Side-chain swaps in a minibinder against a bacterial multidrug transporter

The binder covered a mostly helical surface of a bacterial multidrug transporter, where methionine, leucine and phenylalanine side chains formed a nonpolar patch bordered by polar and charged residues. The target sequence may represent just one domain of the protein.

Target sequence: MSTNKSVKESDWQLFRERVPKWRERYLENVNDEIARIFTSREPTPTEIFWEAKERMDEEAQILVDCLDGHSRSNMRMHLLLMYRHGLIEEADLEEFSDELRERILLMDKEFGH

The starting minibinder had 63 residues: EDEREESKKEYKKLKKQFRSLRRRARNAKDPEERKKLKKAAARVAFMIKIFVRLNGDLLGLDQ

This is the structural model for those sequences.
């Protein structure tokens, strides 16, 4: 069995503790951006309405992709997705074991943008 | 062993989602709906790629 497959229990417990805080922090920023769409002056009211709806739909999908049914088996995938979408930053990864943090940062680089 | 079974279940769930989205895209008559479904399928394909990279040994997959 590969040693890079084991999820440390301390990392799992920390992850479960942090996810609600990260979700709410992210949504606070997203909600602020959507509010600015509604106060735009140049687009028509029709364009504003559909722009806001499209943004909400996109963000809802990001939340589903990152947060749907956490388990030890999908924690690292969800953590990587959260990092790539900006729900968390490098500073948030510093709270985890060095092994997990380095793995997430390496995979982010490996898959690029 | 329990990690292995959980990983296999998650992998099957992701593959089922991918196959469903691809099928819906093929059957969609509205070009904009088809485009959205293809984009969704690509998102799930990326998630599968990540999951396999992290859990390949537990899944017993040859890469």

All structures were modelled, and every effect on binding was a computed judgement of the predicted interface, with nothing measured. Each trial was made from, and compared with, the best design so far, called the incumbent. Residues belong to the binder unless marked as the target's.

Trial 1. The helix 2 swaps F51->H, V52->A, R53->A and L58->E were predicted to impair binding severely. F51 had rested against target N74 and M77, whereas the more polar histidine only grazed target S73 and M77. A53 kept the backbone hydrogen bond to target R103 but gave up a salt bridge to target E110 and packing on target M107 and F111. Position 58 lost target K5, and position 52 had no lasting contact in either form. The starting design remained the incumbent.

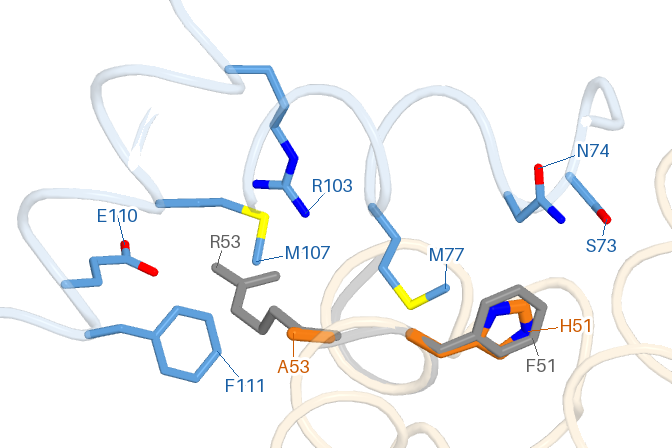
R53->A and F51->H near target N74, M77, R103 and E110, with old side chains gray, new ones orange and target residues blue. These views use one predicted model apiece and draw its polar contacts as dashes; some don't hold up in repeat predictions, and the text doesn't count them.

Trial 2. R53->A with L54->F, both in helix 2, was superior by the score and became the incumbent. The phenyl ring kept leucine's contacts with target R76, M77, R103 and M107 and also reached target L80 and I104, suggesting a better-filled nonpolar pocket. Alanine sacrificed the salt bridge to target E110 but removed a positive charge from beside target R103. Either swap, or both, could have supplied the gain.

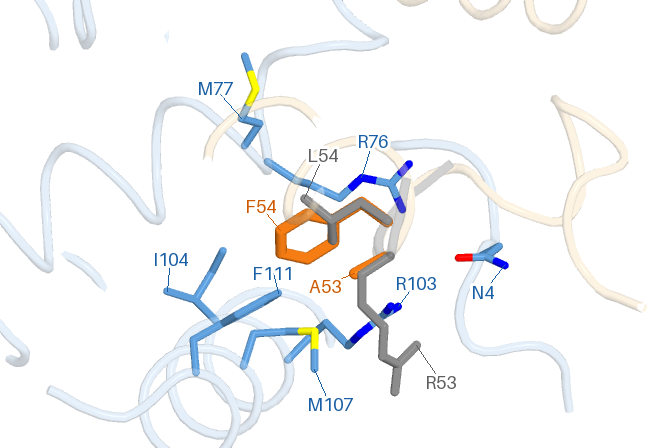
L54->F and R53->A with target R76, M77, R103, I104, M107 and F111.

Trial 3. E3->Q in helix 1 and F54->Y in helix 2 were predicted to be very harmful. Q3 gained a hydrogen bond to the backbone of target V7. Y54 kept the ring's packing partners and bonded to the backbone of target R103, but lost its own backbone bond to target R76. Burying a hydroxyl may have been costly, although the contacts do not clearly explain so large a drop.

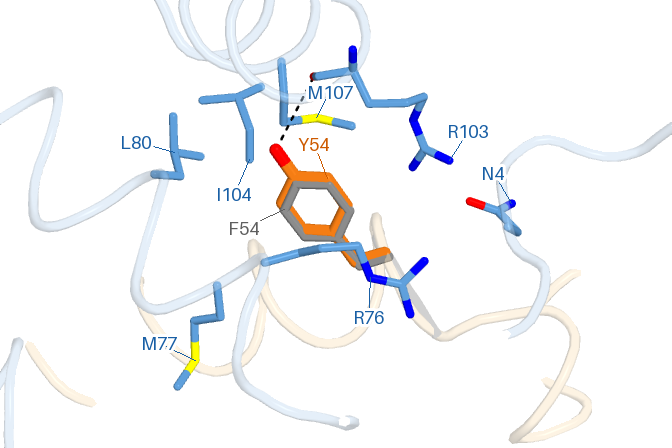
F54->Y among target R76, M77, L80, R103, I104 and M107.

Trial 4. The combination of E10->T, F46->M, F51->I and N55->L was far inferior by the score. In the incumbent, E10 had hydrogen-bonded to target N74 and N55 to target S73 and R76, while F46 lay on target F111 and F51 on target S73, N74 and M77. The variant could not be placed reliably on the target, so its new contacts were unknown.

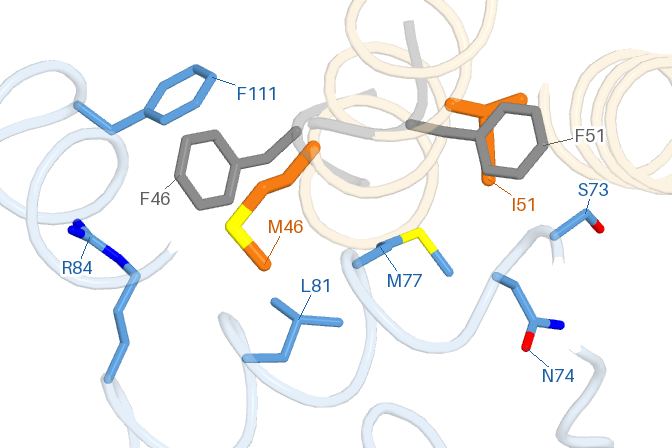
F51->I and F46->M, overlaid on the incumbent's pose, with target N74, M77, R84 and F111.

Trial 5. S7->A and F51->H were predicted to impair binding greatly. Position 7, in helix 1, brushed target S73 both before and after. Histidine again failed to reproduce the phenyl ring's packing on target S73, N74 and M77, and E6 lost its hydrogen bond to target S71. The polar ring at 51 was the likelier cause, though it was not tested alone.

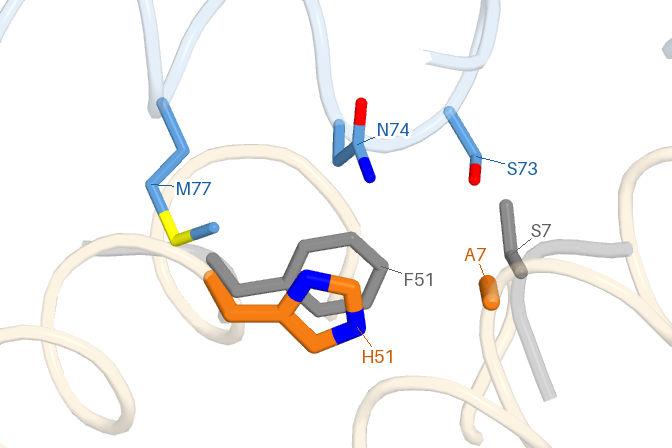
F51->H and S7->A beside target S73, N74 and M77.

Trial 6. Together, E6->S, M47->K, K49->R and D57->E were predicted to be harmless but brought no gain, so none was kept. Position 6 traded a hydrogen bond to target S71 for one to target S73. K47 lost target D65 but still lay against target M77 and L81, presumably through its nonpolar stem, and R49 preserved the contact with target F111. Position 57 lost its hydrogen bond to target N4.

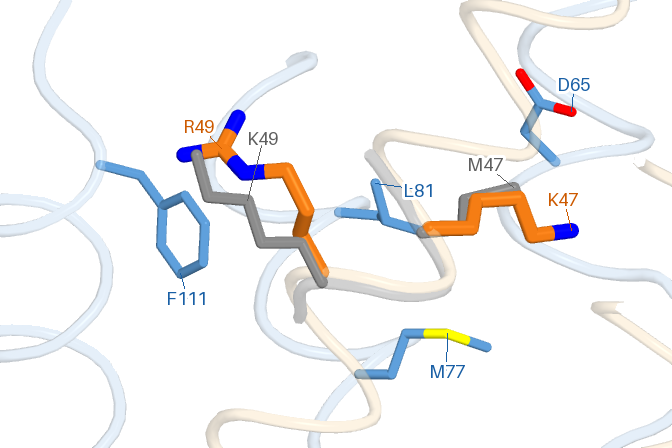
M47->K and K49->R with target D65, M77, L81 and F111.

Trial 7. E3->Y, E10->D, K36->E and L58->E were predicted to improve binding, and all four were carried forward. Where E3 had only skimmed the target, tyrosine packed against target V7, R72 and S73 and hydrogen-bonded to target R76. The shorter acid at 10 bonded to target S71 and S73 in place of target N74. Position 36 stayed off the interface and E58 only brushed target N4, so firmer anchoring of helix 1 was the most plausible explanation.

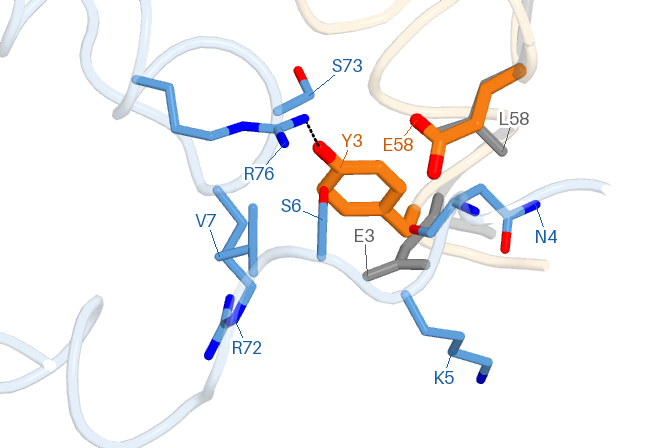
E3->Y and L58->E with target N4, V7, R72, S73 and R76.

Trial 8. A variant carrying R4->K, I50->R, A53->E and E58->A was far inferior to the new incumbent by the score. I50 had sat among target M77, L80, L81 and F111, of which arginine retained only L80. The binder shifted, and F54 lost target L80. E53 exchanged target F111 for M107, while positions 4 and 58 lost faint contacts with target N4. A charge in the middle of the nonpolar patch probably did the most damage.

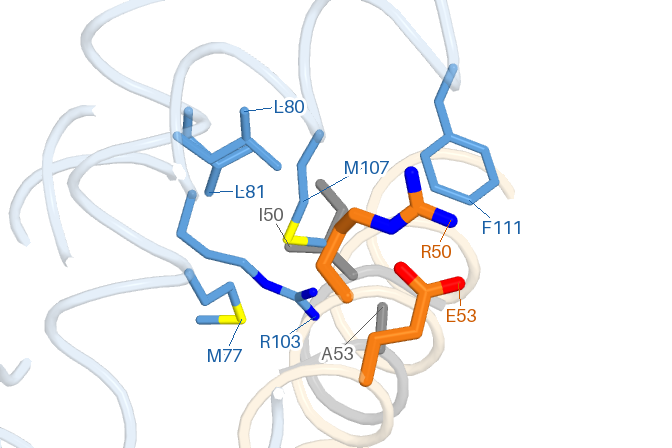
I50->R and A53->E against target M77, L80, L81, R103, M107 and F111.

Trial 9. S7->Q, F46->V, F51->I and A53->E were predicted to be harmful as a set. Q7 packed on target S73 and V46 still reached target F111, but I51 held target M77 without target N74. E53 brought a negative charge close to target E110, and I50 lost target L81. Smaller nonpolar side chains and charge repulsion may both have contributed.

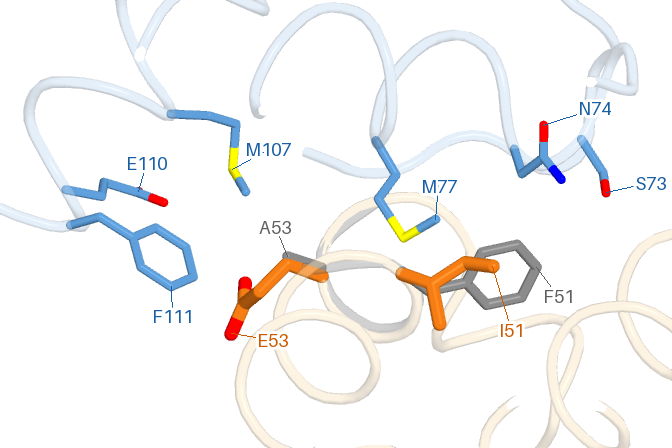
A53->E and F51->I near target N74, M77, M107, E110 and F111.

Trial 10. The swaps D10->Q, F51->S, N55->H and E58->N were predicted to impair binding sharply. Q10 lacked aspartate's hydrogen bonds to target S71 and S73, and E6 lost its bonds to the backbone of target R72 and S73. The small serine at 51 hardly reached target M77. H55 kept the bond to the backbone of target S73, and N58 made no lasting contact. The losses pointed mainly to positions 10 and 51.

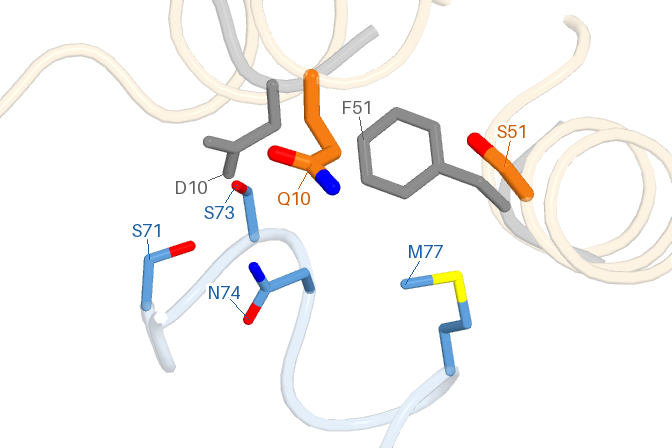
D10->Q and F51->S beside target S71, S73, N74 and M77.

Trial 11. With E6->A, L14->F, F54->L and E58->D, the design was much inferior by the score. Alanine could not replace E6's hydrogen bonds to the backbone of target R72 and S73, and returning to leucine at 54 gave up target L80 and I104. D58 stayed marginal. Closer packing of F14, in helix 1, on target M77 evidently did not make up for the losses.

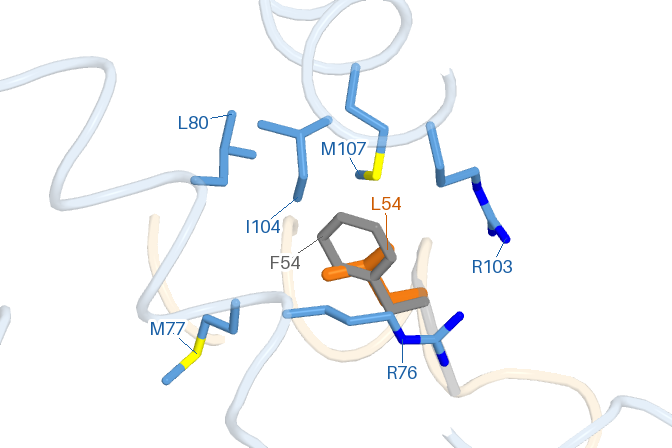
F54->L among target R76, M77, L80, R103, I104 and M107.

Trial 12. Y3->F, D10->F, M47->I and F51->W were predicted to be strongly harmful. Without the hydroxyl, F3 made no hydrogen bond to target R76. F10 packed on target N74 and M77 instead of bonding to target S71 and S73, and E6's bonds to the target backbone also disappeared. I47 added target M77, while W51 lost target N74. Nonpolar contact appeared to be a poor substitute for the hydrogen bonds of helix 1.

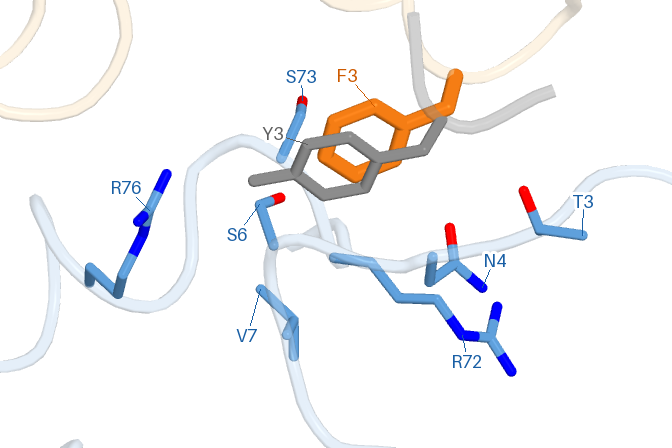
Y3->F with target N4, V7, R72, S73 and R76.

Trial 13. The helix 2 pair R43->N and N55->Y was predicted to impair binding heavily. R43 had formed a salt bridge with target D65 and a hydrogen bond with target Q61, and the short, neutral asparagine scarcely reached either. Y55 added packing on target S73 and R76 and a hydrogen bond to the latter, but F54 lost its backbone bond to that same arginine. The missing salt bridge, crowding at 55, or both may have been responsible.

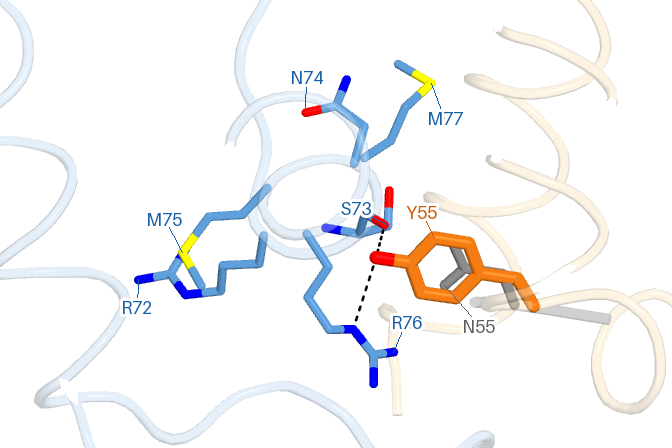
N55->Y near target R72, S73, N74, R76 and M77.

Trial 14. E6->N, K38->E, F46->L and F51->H gave a design far inferior by the score. The shorter N6 lost the bonds to the backbone of target R72 and S73, and H51 once more made only glancing contact with target S73 and M77. L46 still met target F111, and position 38 stayed off the interface, which made positions 6 and 51 the likelier sources of the decline.

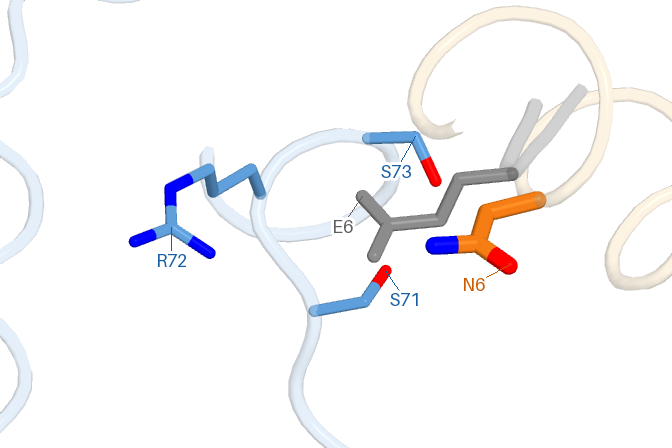
E6->N beside target S71, R72 and S73.

Trial 15. K49->A, I50->L, N55->Y and D57->H, all in helix 2, were predicted to be very harmful. A49 largely withdrew from target F111, L50 kept all of isoleucine's partners, and H57 lost weak contacts with target S2 and T3. Y55 spread across target S73, N74 and R76, yet E6 lost its bond to the backbone of target R72, as it also had in trial 13. The recurrence suggested that a bulky ring at 55 disturbed its neighbours.

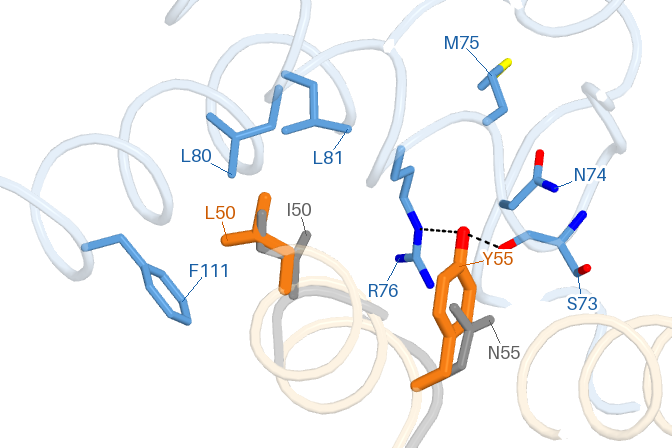
N55->Y and I50->L with target S73, N74, R76, L80, L81 and F111.

Trial 16. The set R4->K, F46->L, I50->L and A53->E was inferior by the score. L46 no longer held target F111, and E53 also left that ring for target M107. L50 lost target M77, although M47 picked it up, and K4 lost a slight touch on target N4. Thinner packing around target F111 was one possible cause.

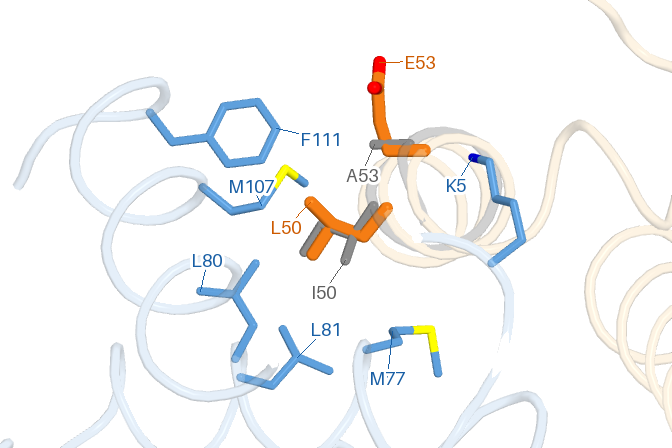
I50->L and A53->E against target M77, L80, L81, M107 and F111.

The best design overall came from trial 7 and was far superior to the start by the score, with a confidently predicted interface. It carried R53->A and L54->F from trial 2, plus E3->Y, E10->D, K36->E and L58->E.

Final sequence: EDYREESKKDYKKLKKQFRSLRRRARNAKDPEERKELKKAAARVAFMIKIFVAFNGDELGLDQ

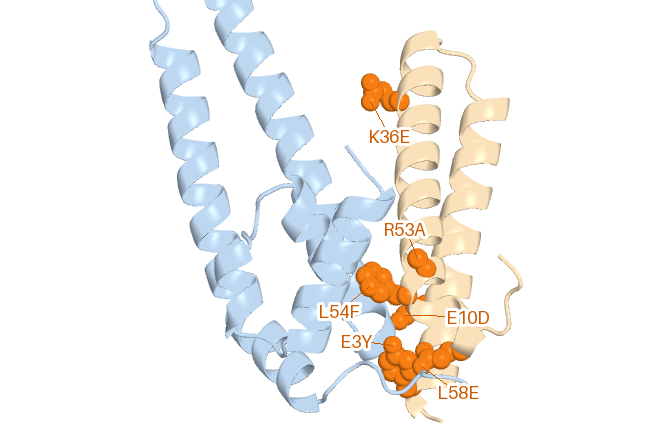
The whole final complex, with the target pale blue, the binder pale orange and side chains that differ from the start as orange spheres.

The predictions favored a nonpolar core on helix 2, though swaps always came in groups and individual roles remained inferences. F54 reached target L80 and I104, I50 sat among target M77, L80, L81 and F111, and F51 covered target N74 and M77. F46, the long side chain at 49 and a small A53 surrounded target F111.

Around that core, they favored specific polar contacts: tyrosine at 3 for target R76, glutamate at 6 and aspartate at 10 for target S71 to S73, a compact asparagine at 55 for the backbone of target S73, and arginine at 43 for target Q61 and D65. Lysine at 47 and arginine at 49 were tolerated in one combination. The predictions disfavored designs with arginine at 50, any tested replacement of F51, glutamate at 53, tyrosine or leucine at 54, bulkier residues at 55, or a helix 1 stripped of its hydrogen bonds to the target.